Designing a minibinder against an archaeal NusA-like factor

The target is a NusA-like transcription termination signal-binding factor from a Micrarchaeota archaeon, possibly a single domain of that protein.

Target sequence: MEITEEELKLMNLFESVTGVMPSDMIVMDEGTVFLVDPPILGKAIGKKGNNVQRLKQRMNRNVLVSKNANDPEEFLHGFFNNVEILSFEIREAPGQKVAFLTVPDSQRGIAIGKSGLRIKAAKKFLKKKFGVDLSLRTKRVG

Starting minibinder, 89 residues: SDEPDWSVAMKLMEFQKKNYPELYEELKKKGMDSGELIELFYDIAMAKTKEEKIAAIKRLGDKMLEVLKDNPKGQELVKKLIELFIKLL

The predicted pose of the binder on its target:
Amino acid sequence: MEITEEELKLMNLFESVTGVMPSDMIVMDEGTVFLVDPPILGKAIGKKGNNVQRLKQRMNRNVLVSKNANDPEEFLHGFFNNVEILSFEIREAPGQKVAFLTVPDSQRGIAIGKSGLRIKAAKKFLKKKFGVDLSLRTKRVG
Amino acid sequence: SDEPDWSVAMKLMEFQKKNYPELYEELKKKGMDSGELIELFYDIAMAKTKEEKIAAIKRLGDKMLEVLKDNPKGQELVKKLIELFIKLL
């Protein structure tokens, strides 16, 4: 992981608040997203999410903390654990690999997240970690 | 028989790059949704008859026209690209 001085400061701030180090992070205009390995995810989030709220206050911006994973499907399930995932499929063609993630249309806003932070971060992490593009689909349920 | 045959889609992209390089670069700049693009390529790759291939190529052309909805010159080039490539099948 190549990190800037600003990113190093943010990783140190994360550790000072949560007591653990993130395994990766993305800084965007819309906010900052940290990935944390599963065994320490609960400590990173804190009781009733209090550490995430403290991070938001200290950083004066939106913050997401999500589970790291070594598999695209597991990663997206952890990243979008607040919506129902109706289907997951990877398609591959010459020069292209795309993961299709289908959620209920009524939950599109939750999947996109405030200012698009969640979907934008998911796209960036999926591409960075696995070389896979993300296509979010919606489906009417009920 | 059940596996995709990518040869036509690959030839189309090479034909576009060689004969319509400005269109190729404009489409790269605008960006197509990756999910829509791969589905359109699969349609071409899974088509079994010449008529099915032509229909799939035209659907890809329609999507290019949509991506270039604010670029009339680009839309004209897409129409020429699709028309000429179909004649070469």

The site consists of strand residues Arg91, Glu92, Ala93, Gln96, Val98, Phe100, Asp133, Ser135 and Arg137, together with Pro94 in a loop. Throughout, residues numbered above 90 are the target's, and the others mentioned are the binder's. Nothing here has been measured: all structures and outcomes are computed predictions.

The starting binder meets this site mainly through helix 3. Ile38 lies against Arg91, Glu92, Ala93, Gln96, Val98 and Phe100. Around it, Ser34 hydrogen-bonds to Asp133, Leu37 rests on Gln96, and Glu39 touches Phe100 while forming a salt bridge with Arg137. Tyr42 leans on Arg91 and hydrogen-bonds to the backbone of Glu92. From helix 1, Trp6 covers Ala93 and Pro94, and Met10 also meets Pro94. Each variant is built from and compared with the parent sequence, meaning the best design so far.

Trp6→Phe/Ile38→Asp/Glu39→Tyr is computed to be strongly unfavorable. No reliable binding mode emerges, so any explanation must come from the old contacts. The variant shrinks the ring over Pro94, puts a charge against nonpolar Val98 and Phe100, and removes the acid paired with Arg137. Any of these could be costly, and the parent sequence stays.

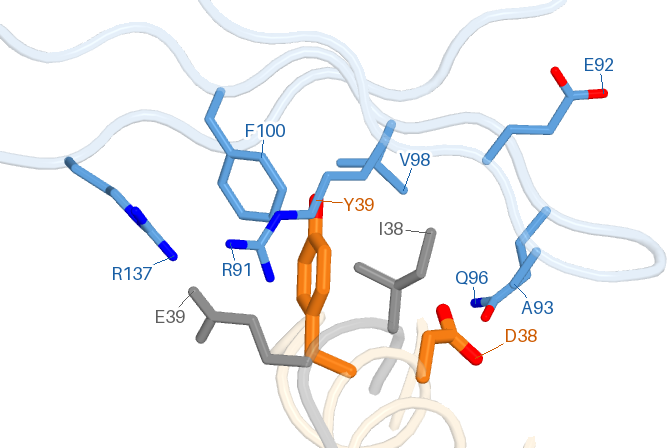
Ile38→Asp/Glu39→Tyr laid onto the parent's pose, with old side chains gray, new ones orange, and target residues including Val98, Phe100 and Arg137 blue. Here and below, any dashes link polar atoms that lie close in one sampled model; the text follows the consensus of the predictions, so the two can differ.

Leu37→Val gives a predicted gain and becomes the parent sequence. Leucine sat against Gln96, whereas the shorter valine only grazes it. Meanwhile Asp33, in a binder loop, acquires a hydrogen bond to Ser135 and a salt bridge with Arg137. Less bulk on helix 3 may let the binder settle so that these polar partners meet.

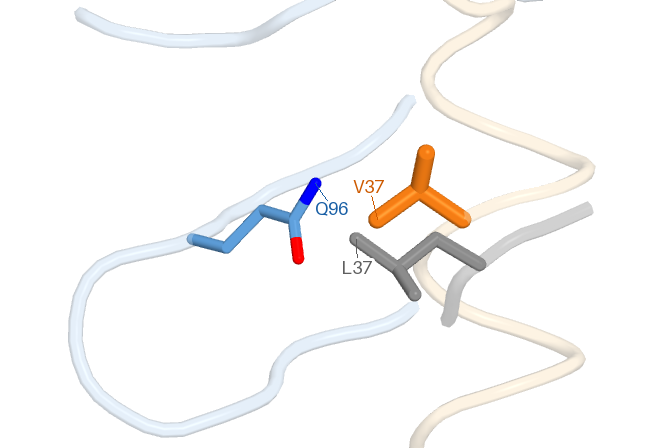
Leu37→Val beside target Gln96.

With Gly35→Trp, the binder is predicted to bind much more weakly. This helix 3 glycine lies just within reach of Val98, Phe100, Ser135 and Arg137, and the variant cannot be placed with confidence. Probably the helix runs too close to the strands to admit an indole ring. A residue with little contact can still matter by being small.

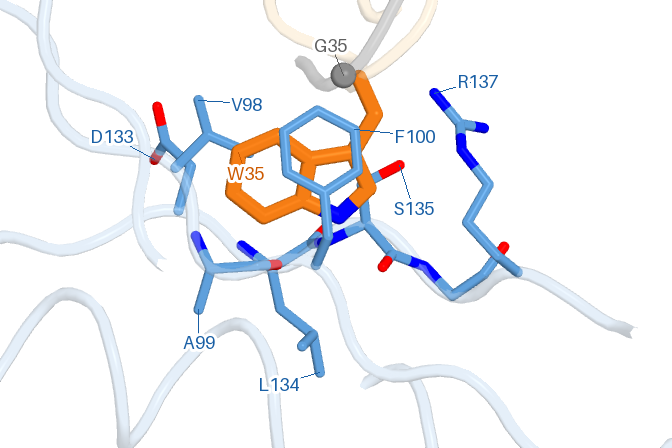
Gly35→Trp laid onto the parent's pose, near target Val98, Phe100, Ser135 and Arg137.

Glu36→Asp is computed to be favorable and is carried forward. The glutamate on helix 3 only brushed Arg137, but aspartate forms a salt bridge with it. Both carry the same charge, so geometry is the likely explanation: a side chain shorter by one methylene may present its carboxylate better, with less flexibility to lose on binding.

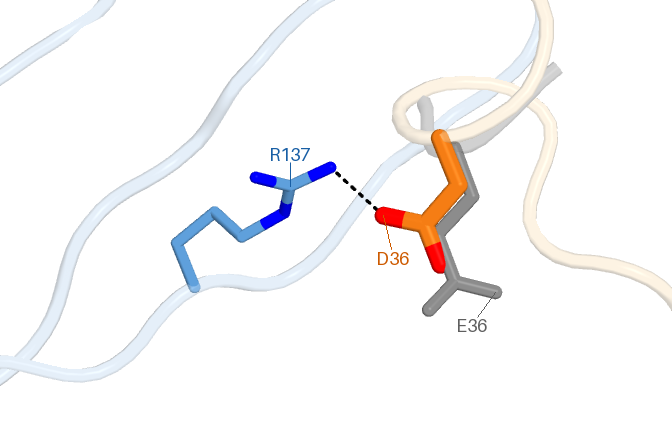
Glu36→Asp beside target Arg137.

Trp6→Tyr/Asp33→Asn/Leu84→Ala brings a large predicted loss, and the bound arrangement becomes uncertain. Tyrosine offers Ala93 and Pro94 a smaller ring, and neutral asparagine cannot keep the salt bridge to Arg137. Leu84, on helix 5, has no lasting target contact but might support the binder's fold. These effects cannot be separated.

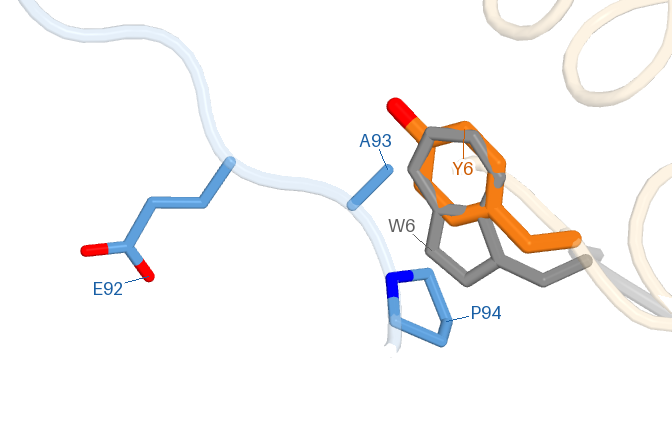
Trp6→Tyr laid onto the parent's pose, with target Glu92, Ala93 and Pro94.

The variant Asp33→Ile/Gly35→Phe/Glu39→His is predicted to bind far more weakly. It yields no dependable complex. Asp33 and Glu39 both paired with Arg137, and neither replacement is acidic, nor can the isoleucine side chain hydrogen-bond to Ser135. Phenylalanine at position 35 may also crowd the strands, as suspected for tryptophan.

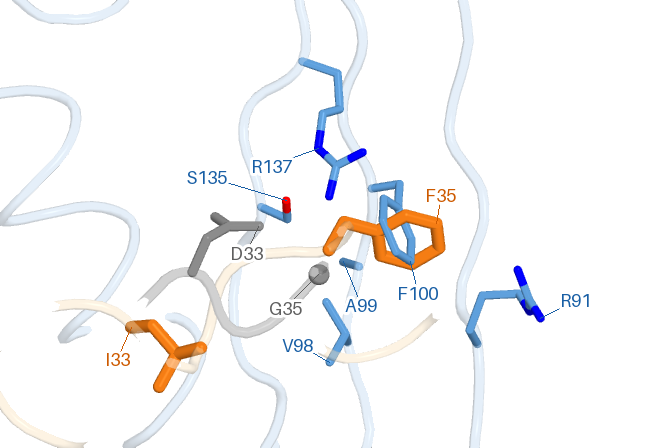
Gly35→Phe/Asp33→Ile laid onto the parent's pose, near target Val98, Phe100, Ser135 and Arg137.

For Ser34→Lys, the predicted loss is large. In the parent sequence, this helix 3 serine fits against Val98 and Asp133 and hydrogen-bonds to the latter, while the lysine variant has no well-defined placement. A positive charge near an aspartate looks attractive, but lysine may simply be too long for the space that serine occupies.

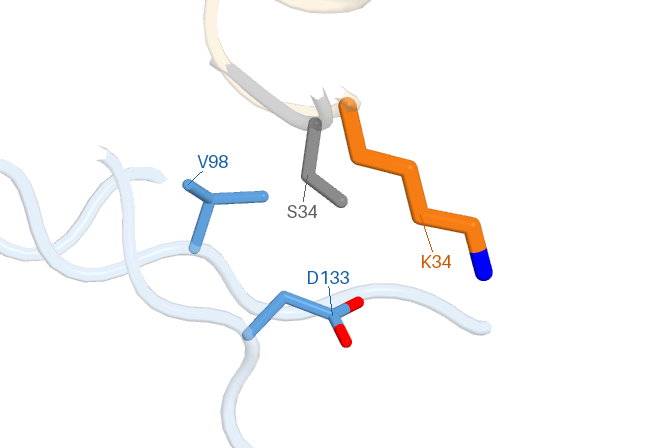
Ser34→Lys with target Val98 and Asp133.

Leu84→Asp is computed to be very unfavorable. Leu84 makes no consistent contact with the target, so the contacts do not explain why a credible complex disappears. If this leucine helps hold helix 5 against the rest of the binder, a charged replacement could destabilize the fold that presents the interface.

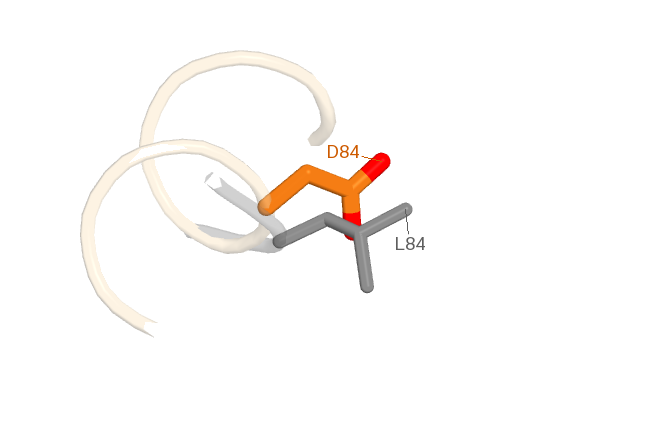
Leu84→Asp laid onto the parent's pose, with no target residue close enough to draw.

Tyr42→Phe is predicted to bind more tightly and becomes the parent sequence. By this stage Tyr42 only skims Arg91, without the backbone hydrogen bond it made at the start. Phenylalanine lies against both Arg91 and Glu92. In this setting, removing a hydroxyl that has no target partner may let the ring sit closer to the nonpolar portions of those residues.

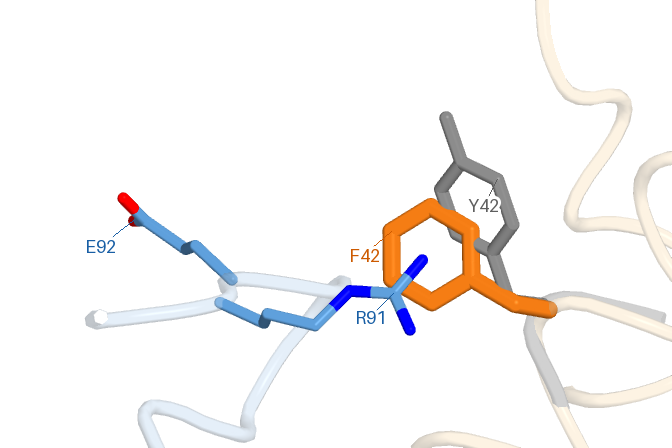
Tyr42→Phe with target Arg91 and Glu92.

Glu26→Met/Ser34→Lys/Leu88→Met produces a large predicted loss, with no trustworthy binding mode. Neither Glu26 on helix 2 nor Leu88 on helix 5 steadily engages the target. Lysine again replaces the serine beside Val98 and Asp133, a substitution that was damaging alone and could be enough to account for this result.

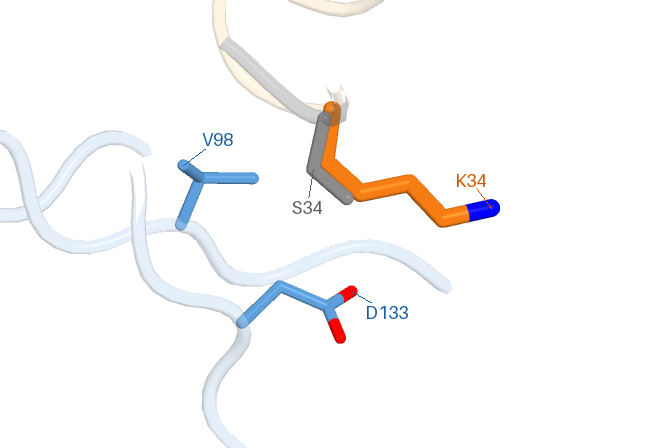
Ser34→Lys next to target Val98 and Asp133.

Trp6→Val is computed to be strongly unfavorable. Tryptophan spreads over Ala93 and Pro94, and with valine the binder's position is unresolved. Aromatic faces stack well against proline rings, and a short, branched side chain probably cannot span the distance from helix 1. Valine is also less comfortable in a helix.

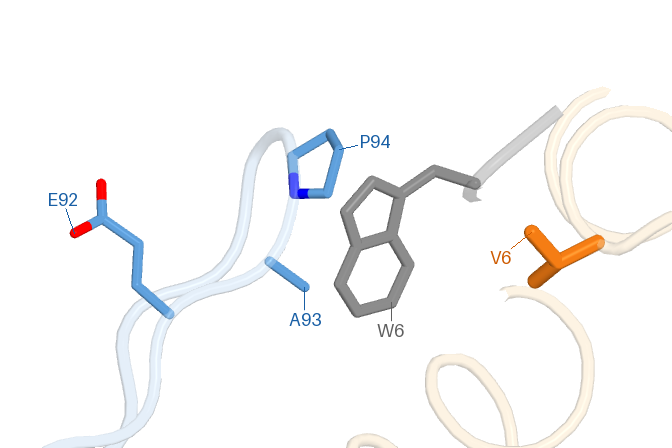
Trp6→Val laid onto the parent's pose, with target Glu92, Ala93 and Pro94.

With Asp33→Tyr/Val37→Gly/Phe41→Trp, the binder is predicted to bind much more weakly, and its contacts cannot be assigned. The carboxylate that engaged Ser135 and Arg137 is gone. Val37 and Phe41 only lightly touched Gln96, but glycine may loosen helix 3, and tryptophan may add more bulk than fits nearby.

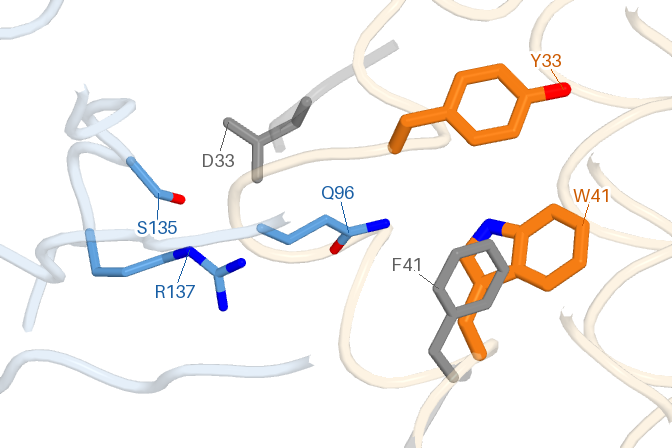
Asp33→Tyr/Phe41→Trp laid onto the parent's pose, with target Gln96, Ser135 and Arg137.

Ser34→Asn/Ile38→Leu/Phe42→Arg gives a large predicted loss and no convincing complex. Asparagine enlarges the residue beside Asp133, leucine moves the branch point of the central side chain over Val98 and Phe100, and arginine puts a positive charge where a ring lay against Arg91. Poor fit and charge repulsion are both plausible, though neither is tested alone.

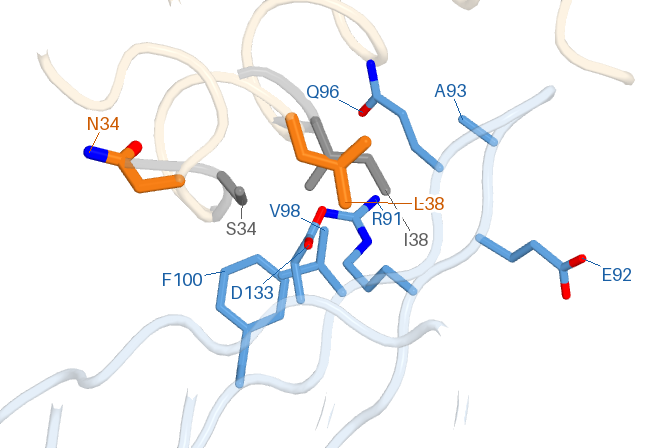
Ile38→Leu/Ser34→Asn laid onto the parent's pose, near target Arg91, Val98, Phe100 and Asp133.

The combination Ser34→Ala/Asp36→His/Phe42→Leu is computed to be highly unfavorable, leaving the binding geometry in doubt. It removes the hydroxyl bonded to Asp133, an acid paired with Arg137, and the flat ring against Arg91 and Glu92. Losses spread along helix 3 may add up.

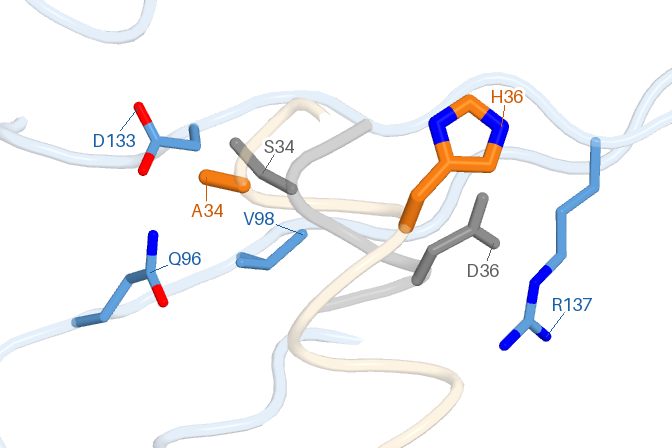
Ser34→Ala/Asp36→His with target Gln96, Val98, Asp133 and Arg137.

The Ile38→Ser variant is predicted to bind far more weakly. In the parent sequence, isoleucine reaches across Arg91, Glu92, Ala93, Val98 and Phe100, whereas the variant finds no reliable placement. Small, polar serine would leave much of this surface uncovered. Because the substitution is made alone, it supports the view that Ile38 is a hydrophobic anchor.

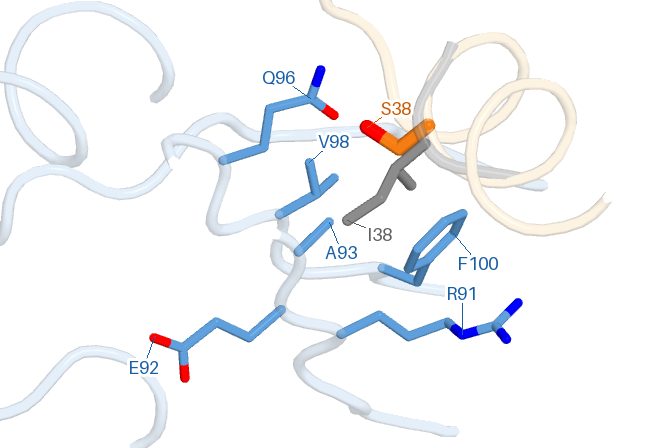
Ile38→Ser laid onto the parent's pose, near target Arg91, Ala93, Val98 and Phe100.

Asp36→Asn/Ile38→Pro/Phe41→Pro results in a large predicted loss, with no clear bound structure. Asparagine neutralizes a partner of Arg137, while prolines replace the central isoleucine and the ring near Gln96. Proline lacks the backbone hydrogen needed for helical hydrogen bonding, so helix 3 itself is probably distorted.

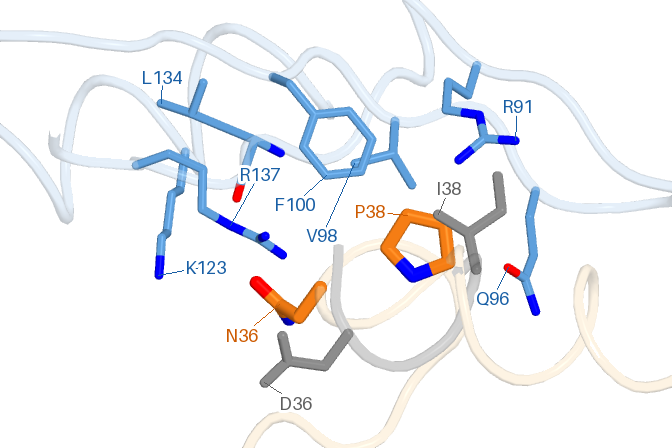
Ile38→Pro/Asp36→Asn laid onto the parent's pose, near target Gln96, Val98, Phe100 and Arg137.

Tyr20→Phe/Leu40→Ala/Phe42→Tyr is computed to be favorable, and all three substitutions enter the parent sequence. The restored tyrosine stays against Arg91 and Glu92 and adds a hydrogen bond to the Glu92 backbone. The Ile38 backbone gains a hydrogen bond to Gln96, while Ser34 loses its bond to Asp133. Position 20, in a loop, and position 40, on helix 3, have no persistent target contact before or after. They may adjust the binder so that the tyrosine hydroxyl finds a partner, which would fit the earlier advantage of phenylalanine when that bond was absent. No single substitution can be credited.

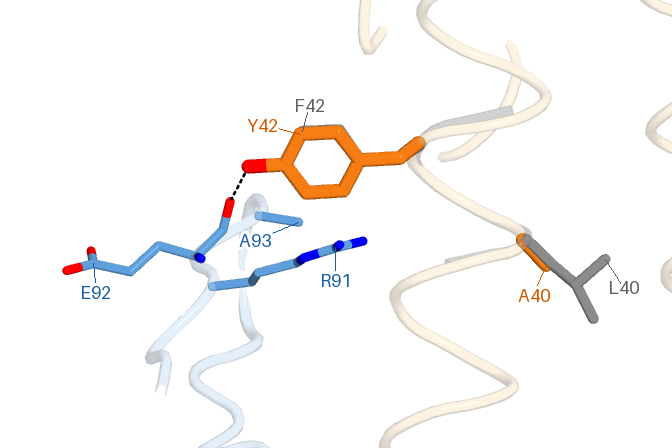
Phe42→Tyr/Leu40→Ala with target Arg91, Glu92 and Ala93.

Phe15→Val/Ser34→Lys/Leu88→Met is predicted to bind much more weakly. Here the lysine can be placed: it touches Asp133 without forming a salt bridge and lacks serine's contact with Val98. The hydrogen bond from the Ile38 backbone to Gln96 is also lost. This again suggests a poor fit for lysine, although positions 15 and 88 could contribute without steadily touching the target.

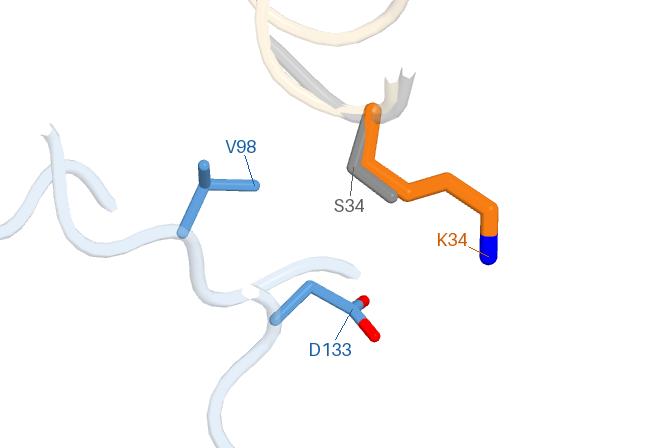
Ser34→Lys alongside target Val98 and Asp133.

Phe15→Val alone gives a predicted loss, less severe than that of the triple substitution. Neither side chain at this helix 1 position holds a target contact. Even so, Ser34 leaves Val98 and regains its hydrogen bond to Asp133, and the Ile38 backbone loses its bond to Gln96. A smaller residue may alter the binder's internal packing and shift helix 3 indirectly.

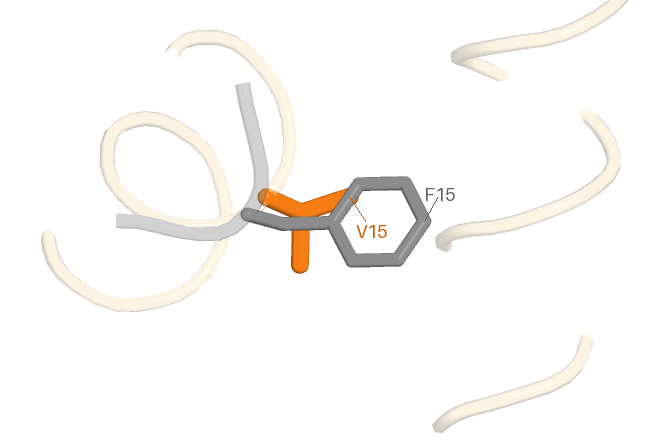
Phe15→Val, with no target residue close enough to draw.

The best design overall carries Tyr20→Phe/Glu36→Asp/Leu37→Val/Leu40→Ala, with position 42 back at its original tyrosine. It is predicted to bind much more tightly than the starting design, and its interface is modelled with confidence.

Final sequence: SDEPDWSVAMKLMEFQKKNFPELYEELKKKGMDSGDVIEAFYDIAMAKTKEEKIAAIKRLGDKMLEVLKDNPKGQELVKKLIELFIKLL

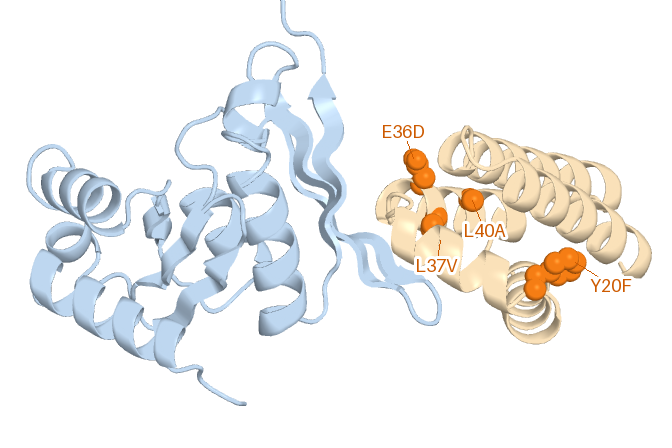
The whole final complex, with the target pale blue, the binder pale orange, and side chains that differ from the start as orange spheres.

The predictions favor a binder that lays an intact helix close to the target's strands, with a hydrophobic isoleucine at position 38 over Val98 and Phe100. They favor small neighbors: serine at 34, glycine at 35, and valine over leucine at 37. Target Arg137 is best served by a cluster of acids, namely Asp33, Asp36 and Glu39, with Asp33 also bonding to Ser135. Tryptophan at 6, accompanied by Met10, covers Pro94. Position 42 calls for an aromatic ring against Arg91 and Glu92, with tyrosine apparently suitable when its hydroxyl reaches the target backbone.

The predictions argue against lysine at 34, a bulky ring at 35, a small polar residue at 38 and a short side chain at 6. Removing the acids around Arg137 or putting proline in helix 3 also looks risky, though these changes appear only in combinations. Away from the interface, the predictions favor keeping the large hydrophobic residues Phe15 and Leu84, probably because they support the fold that holds the contacting residues in place.